Substitutions in a minibinder for a type III secretion needle subunit

The starting design was an 89-residue minibinder with two helices and no reliably predicted position on its target, an EscF/YscF/HrpA family type III secretion system needle major subunit from Hyphomicrobiales. None of these binders was made or tested; both structures and outcomes were computed.

Target sequence: MDFGSITSSIGQSVAQSERNVRERMATMNPDDTVDQLRFQLSMSKHTTLLNLNSTIIKAVHDALNGIIRNIA

Starting design: SKTLEETLLEIIEVILAGAATVDEVEAELEEVVEAEDDDEIEEKKVRKLMKKHNKVVRRNQNEFNRRTKIIEDTFLKDLAAELKEALDD

Structure prediction before any mutation:
Amino acid sequence: MDFGSITSSIGQSVAQSERNVRERMATMNPDDTVDQLRFQLSMSKHTTLLNLNSTIIKAVHDALNGIIRNIA
Amino acid sequence: SKTLEETLLEIIEVILAGAATVDEVEAELEEVVEAEDDDEIEEKKVRKLMKKHNKVVRRNQNEFNRRTKIIEDTFLKDLAAELKEALDD
């Protein structure tokens, strides 16, 4: 399992989780406790994937900056 | 001896395992909905699952913060050491 394959998969998962949140927001009954929890679960998964994607981008950026400094 | 790629893959696996624990709470909710009469779903069971979800979110966030901090500290130390070696030449 290589790094490029995982980062592509994570990006696809972020897009899918965003669509899931949008669909639940559009169809939920805000007075229904079950629907409230379903929405919270979808938001939690989306936030987790966003944090994961952001961490990967930052780590790549920091690694590239380290390589540039070492060339000097 | 770990590479940047190996370290990030470990963190990705930990975070994805945390997402799987959210999926487990969702599966428990759907079992409650399916097992009970749709007209009379027990609010106490749903609220218990809400509390479980909050604990899962807090645990996942703490693990994410801890792993991210380890990556930052490791890269900064390695980078500083490599730069100092280059300047001493």

Each design was built from and compared with the best so far, called the reference. At first, this was the starting design.

The first design carried V46M/Q61N in binder helix 2, where neither original residue had contacts that could be trusted. The prediction was that the pair weakened binding. The variant had no dependable placement either, so contacts could not explain the result, and it was dropped.

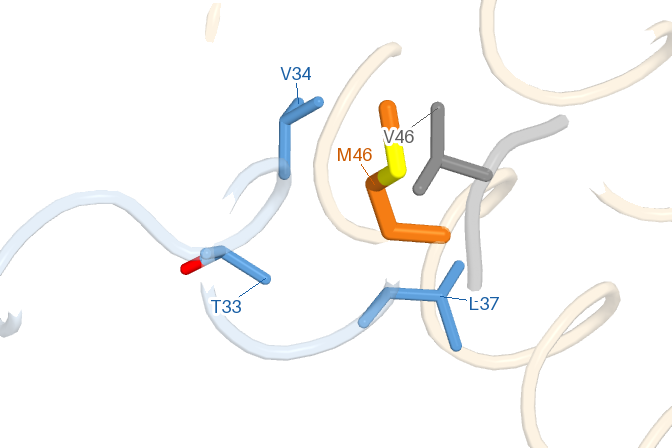
V46M is shown with the binder's old side chain in gray, the new one in orange, and target Thr33, Val34 and Leu37 in blue. Only one of the repeated predictions is pictured each time, with dashes for its possible hydrogen bonds; the text follows the consensus of the predictions, so the two can differ.

L29A shortened a leucine in binder helix 1 whose partners were likewise uncertain. The variant's predicted grip was looser than before, and the starting design stayed. Losing hydrophobic surface may have mattered, but the binder's position remained too doubtful to tell.

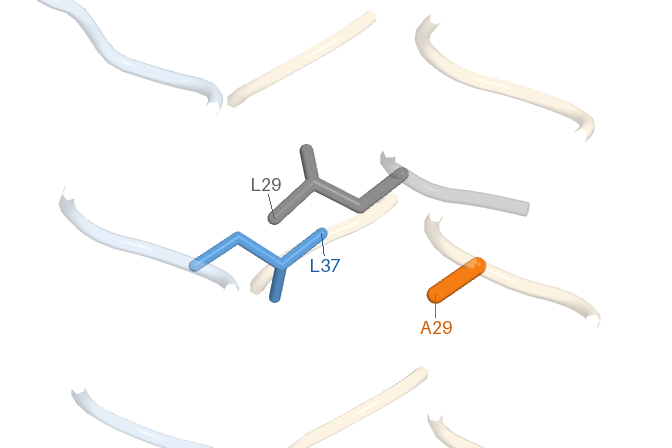
L29A is shown near target Leu37, with the old binder overlaid on the new pose.

L4F replaced a leucine near the beginning of helix 1, again without assignable contacts. The modelled interface was better than that of the reference, and this design took its place. The binder now had a well-defined position, with Phe4 against target Ala59 and Ala63. Those small alanines plausibly left room for a broad ring to settle.

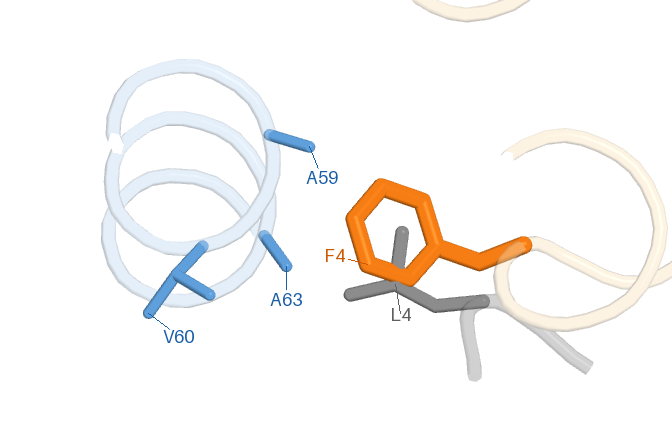
L4F is shown with target Ala59, Val60 and Ala63.

E26M changed a helix 1 glutamate that lay against target Leu41 and formed a salt bridge with Lys45. The substitution greatly weakened predicted binding and was discarded. The binder could no longer be placed reliably. Methionine offered length without charge, which suggested that this site favored an acidic group.

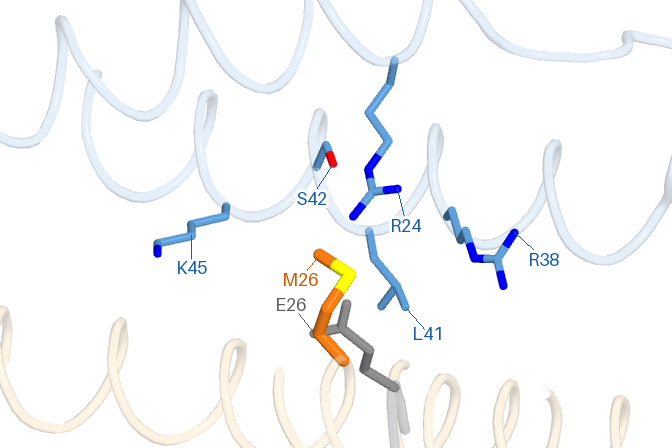
E26M is shown with target Arg24, Arg38, Leu41, Ser42 and Lys45.

E30I/E82H altered binder Glu30, which paired with target Arg38, and Glu82, which had no consistent partner. Predicted affinity fell far below that of the reference, which was retained. The variant's position was uncertain. Loss of the salt bridge seemed the likelier cause, although the two substitutions were not separated.

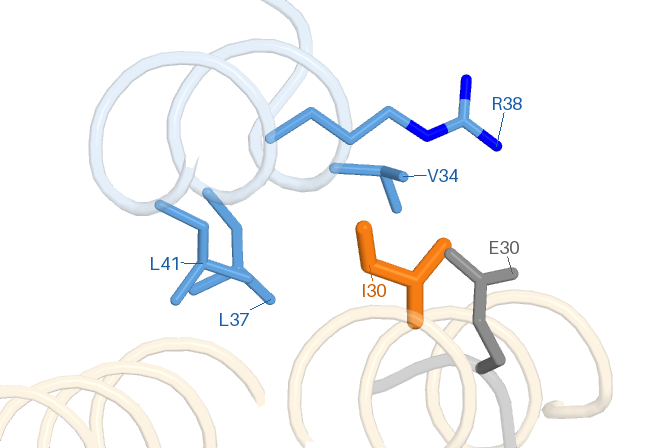
E30I is shown with target Val34, Leu37, Arg38 and Leu41.

V25K/E43S replaced binder Val25, resting on target Leu41, and Glu43, hydrogen-bonded to target Thr33. The computed strength of binding shrank sharply, and neither change was kept. No trustworthy arrangement emerged. A charge beside a hydrophobic leucine could have been costly, as could the shorter reach of serine.

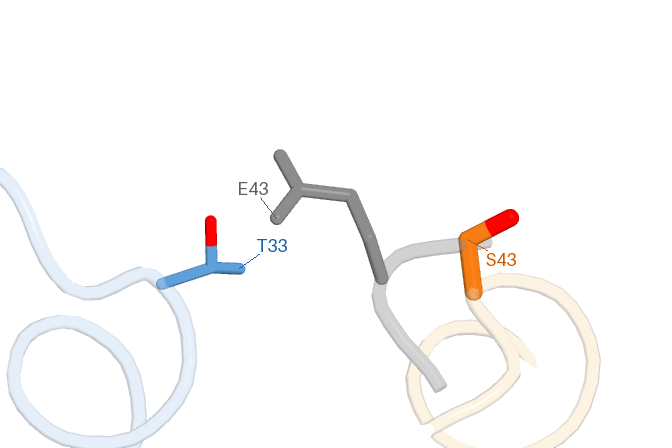
E43S is shown with target Thr33.

E30L/L49F changed binder Glu30, the partner of target Arg38, and Leu49, which only grazed target Leu37. The pair was expected to weaken binding greatly and was set aside. The binder again lacked a clear position. Suspicion fell on the missing acid, though the bulkier residue 49 might have contributed.

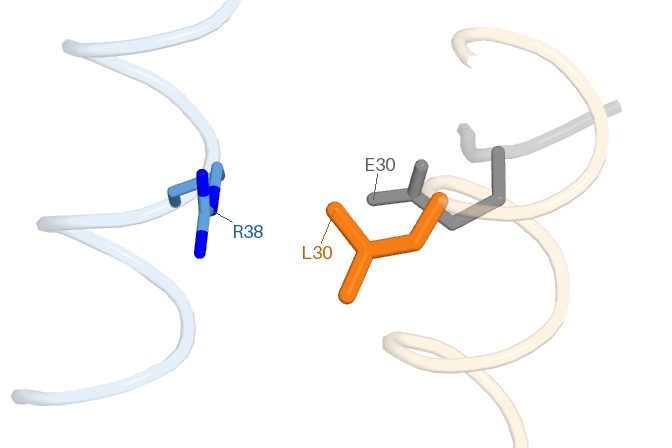
E30L is shown with target Arg38.

E30W/H53F replaced the same glutamate along with binder His53, which sat against target Leu37, Gln40 and Leu41 and hydrogen-bonded to Ser44. The predicted grip was far looser, so the reference stood. New contacts could not be assigned, but tryptophan cannot form the salt bridge, nor phenylalanine the hydrogen bond. Three hydrophobic replacements of Glu30 had now fared badly, each alongside another substitution.

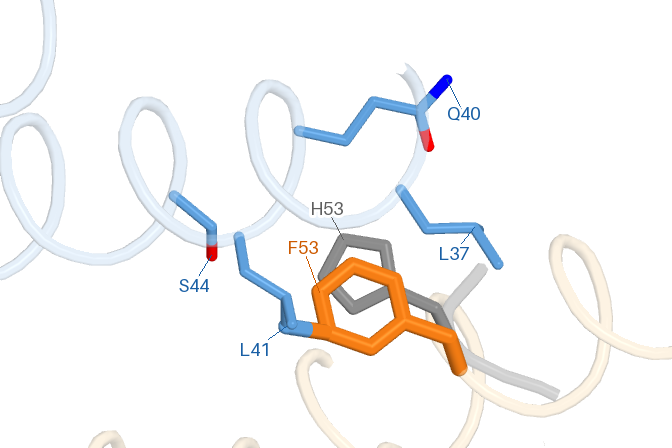
H53F is shown with target Leu37, Gln40, Leu41 and Ser44.

E42Y/F64Q altered two helix 2 residues: Glu42, which brushed target Val34, and Phe64, which leaned on target Asn51. The modelled interface was about equal to that of the reference, which stayed. Tyr42 settled against Val34, while Gln64 only skimmed target Thr48, Asn51 and Leu52. Gains and losses may have balanced. Binder Glu26 also lost its salt bridge to target Lys45, so that bridge alone seemed insufficient to explain the E26M result.

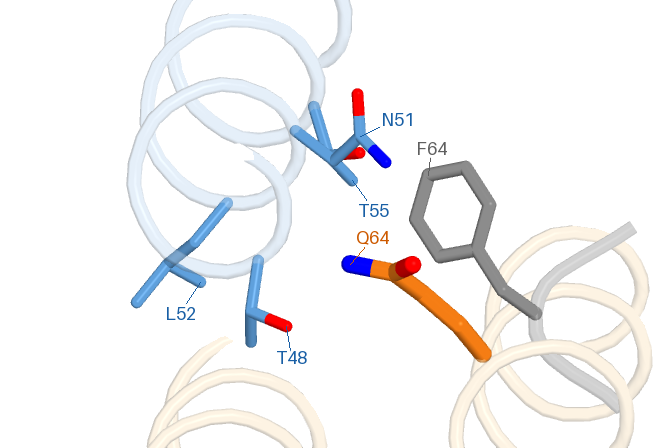
F64Q is shown with target Thr48, Asn51, Leu52 and Thr55.

E26I put a branched hydrophobic residue in place of the glutamate contacting target Leu41 and Lys45. It greatly weakened computed binding and was not retained. As with methionine, the placement became unreliable. The site probably favored a charged or polar tip in its basic surroundings.

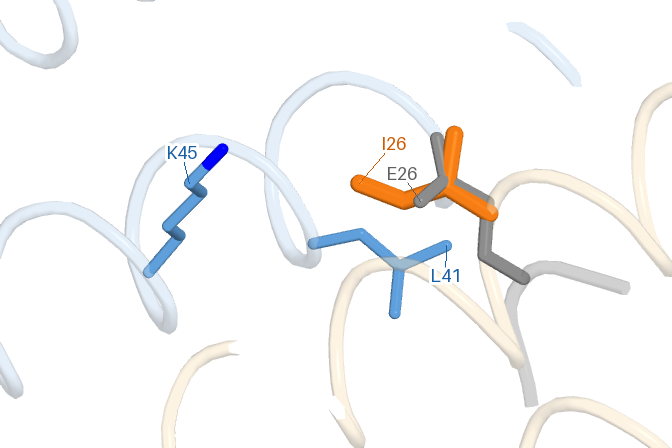
E26I is shown with target Leu41 and Lys45.

I15A/V22L changed two helix 1 residues: Ile15, against target Thr48 and Leu52, and Val22, against target Ser44 and Lys45. Predicted affinity increased greatly, making this design the reference. Ala15 kept the Leu52 contact, and Leu22 kept both of valine's partners. Elsewhere, binder Phe4, Ile11 and Ile12 gained contacts with target Val60, Ile56 and Ile10, respectively. Redistributing bulk may have seated the helix better, though neither substitution could be credited alone.

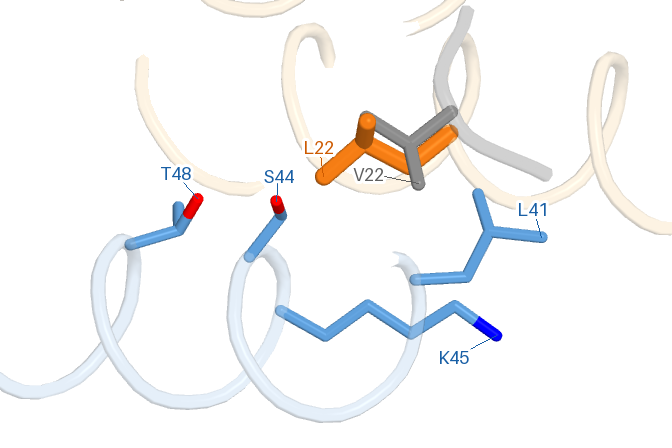
V22L is shown with target Leu41, Ser44, Lys45 and Thr48.

F4L/M50A trimmed binder Phe4, now touching target Phe3, Ala59, Val60 and Ala63, and Met50, which covered target Thr33, Gln36 and Leu37. The predicted strength of binding persisted at about the same level, and the reference was unchanged. Leu4 still met Phe3 and Ala63, whereas Ala50 scarcely reached Leu37. New contacts from binder Leu8 to target Val60 and binder Phe75 to target Ala63 may have compensated.

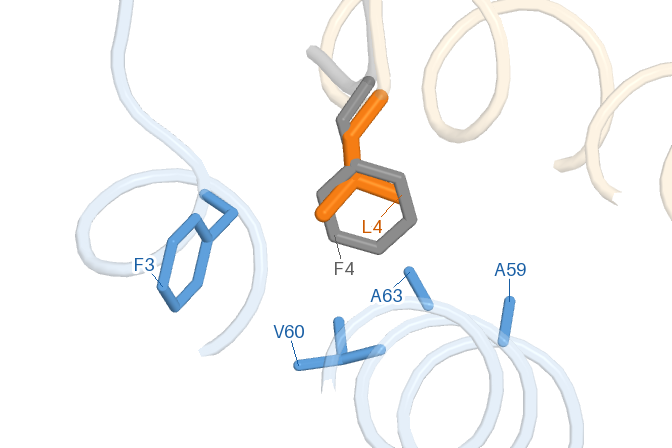
F4L is shown with target Phe3, Ala59, Val60 and Ala63.

E5D/A15G shortened binder Glu5, which touched target Met1, Asp2 and Ile6 and hydrogen-bonded to the Asp2 backbone, and binder Ala15, which met target Leu52. The prediction was that binding barely changed, so the reference remained. Asp5 retained only Met1, and Gly15 lightly touched Thr48 and Leu52. Binder Leu16 now reached Leu52, perhaps making up for the lost methyl group.

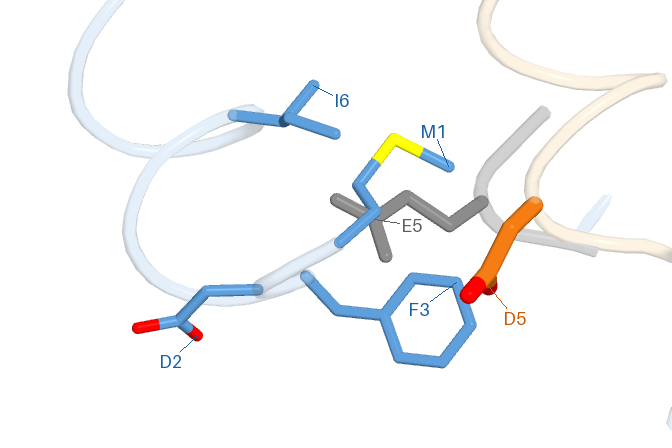
E5D is shown with target Met1, Asp2, Phe3 and Ile6.

F4M/L79V replaced binder Phe4, on its patch around target Val60, and Leu79, which grazed target Ala63 and Ile67. The modelled grip was neither appreciably tighter nor looser, and the pair was not adopted. Met4 contacted only Val60, which binder Leu8 also reached, while Val79 brushed Ile67. The ring at position 4 again appeared dispensable in this background.

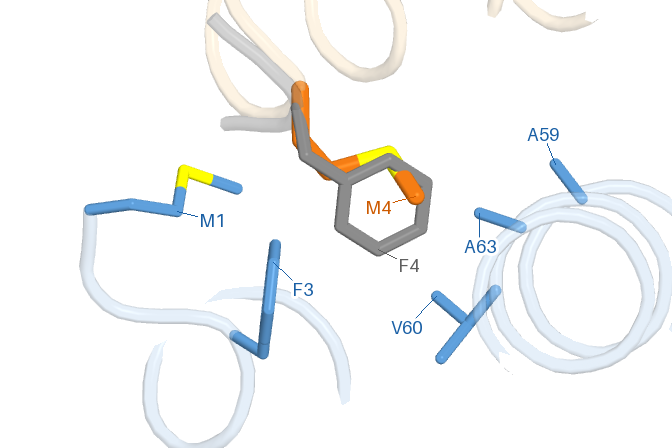
F4M is shown with target Met1, Phe3, Ala59, Val60 and Ala63.

F4L/A19L exchanged that same phenylalanine and enlarged Ala19, a helix 1 residue with no stable target contact. The computed interface was better, and this design became the reference. Leu4 touched only Ala63, but Leu19 reached target Lys45, Thr48 and Leu49. Since F4L had brought no gain alongside M50A, the likelier explanation was that Leu19 filled unused space, although A19L was never examined alone.

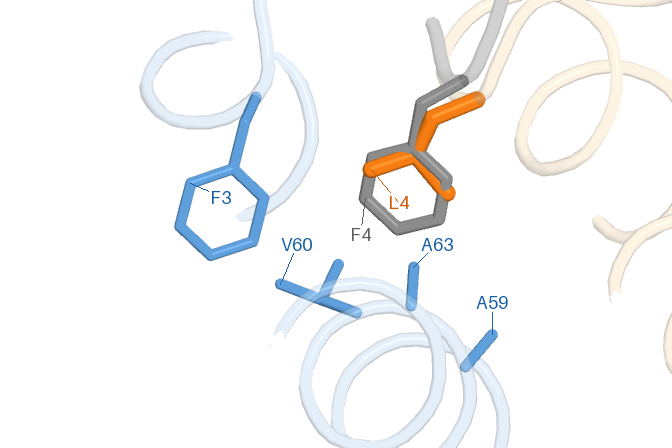
F4L is shown with target Phe3, Ala59, Val60 and Ala63.

E5A/E43D changed binder Glu5, now only skimming target Met1, Asp2 and Ile6, and Glu43, hydrogen-bonded to target Thr33. The pair left predicted binding essentially as it was and was not carried forward. Ala5 rested on Met1, and Asp43 preserved the hydrogen bond, suggesting that a shorter acid could serve there.

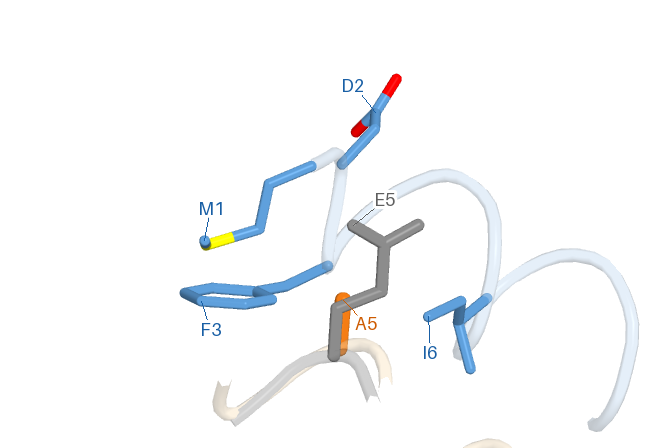
E5A is shown with target Met1, Asp2, Phe3 and Ile6.

L83A/L87D altered the end of helix 2, where Leu83 lay against target Ile67 and Asn70 and Leu87 just reached Asn70. Expected affinity roughly matched that of the reference, which was kept. Ala83 still touched Asn70, while Asp87 had no lasting contact. This edge of the interface apparently needed little hydrophobic bulk.

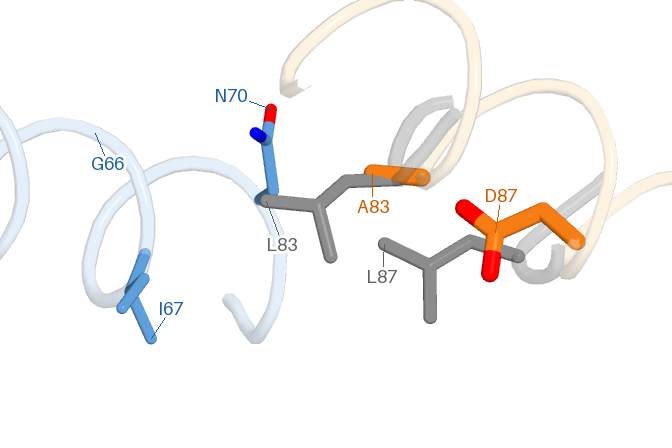
L83A/L87D is shown with target Gly66, Ile67 and Asn70.

D23R/F64Y reversed the charge of binder Asp23, salt-bridged to target Lys45, and added a hydroxyl to Phe64, which contacted target Asn51, Leu52 and Thr55. The computed strength of binding held about steady, and the reference stayed. Arg23 hardly touched Lys45, and binder Glu26 lost a salt bridge to target Arg24. Tyr64 remained against Asn51 and hydrogen-bonded to Thr55 and the backbone of Asn51 and Leu52, possibly offsetting those losses.

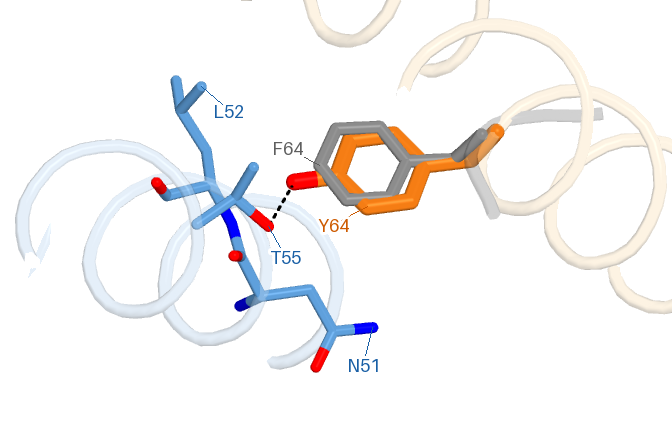
F64Y is shown with target Asn51, Leu52 and Thr55.

A15L enlarged the binder alanine resting on target Leu52. It was predicted to weaken binding and was dropped. Leu15 reached target Thr48 and Asn51 as well as Leu52, but binder Leu4 traded target Ala63 for Asp62, and binder Leu8 traded target Ile6 and Ile56 for Lys58 and Ala59. The added bulk probably shifted the helix away from hydrophobic partners, consistent with the earlier gain when Ile15 was trimmed.

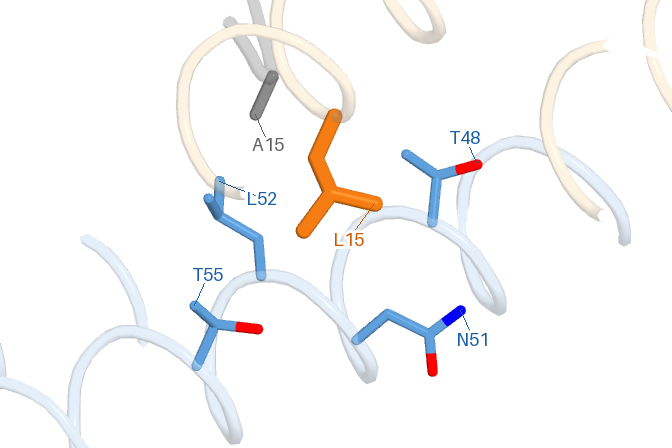
A15L is shown with target Thr48, Asn51, Leu52 and Thr55.

The best design overall was the one produced by F4L/A19L. Because position 4 had returned to leucine, it differed from the start only by I15A/A19L/V22L, yet it had a confidently modelled interface and far better predicted binding.

Final design: SKTLEETLLEIIEVALAGLATLDEVEAELEEVVEAEDDDEIEEKKVRKLMKKHNKVVRRNQNEFNRRTKIIEDTFLKDLAAELKEALDD

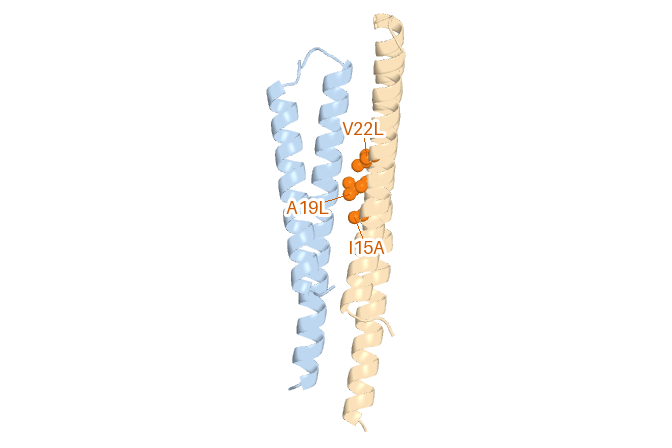
The final complex is shown with the target in pale blue, the binder in pale orange, and side chains that differ from the start as orange spheres.

The predictions favored a hydrophobic face on binder helix 1 with carefully distributed bulk. Leu8, Ile11 and Ile12 covered the target patch around Leu52, Ile56 and Val60, followed by a small residue at 15 and leucines at 19 and 22 beside target Lys45. Position 4 accepted leucine, methionine or phenylalanine once Ala15 and Leu22 were present. Further along, the predictions favored Glu26 near target Arg24 and Lys45 and, on evidence from paired substitutions only, Glu30 opposite target Arg38. Similarly indirect evidence supported keeping binder Val25 against target Leu41, His53 near target Ser44, and an acid at 43 near target Thr33. Binder positions 5, 23, 50, 64, 83 and 87 tolerated the paired changes tried. The changes to avoid, by these predictions, were hydrophobic replacements at 26 or 30 and a bulky side chain at 15, even when it touched more of the target.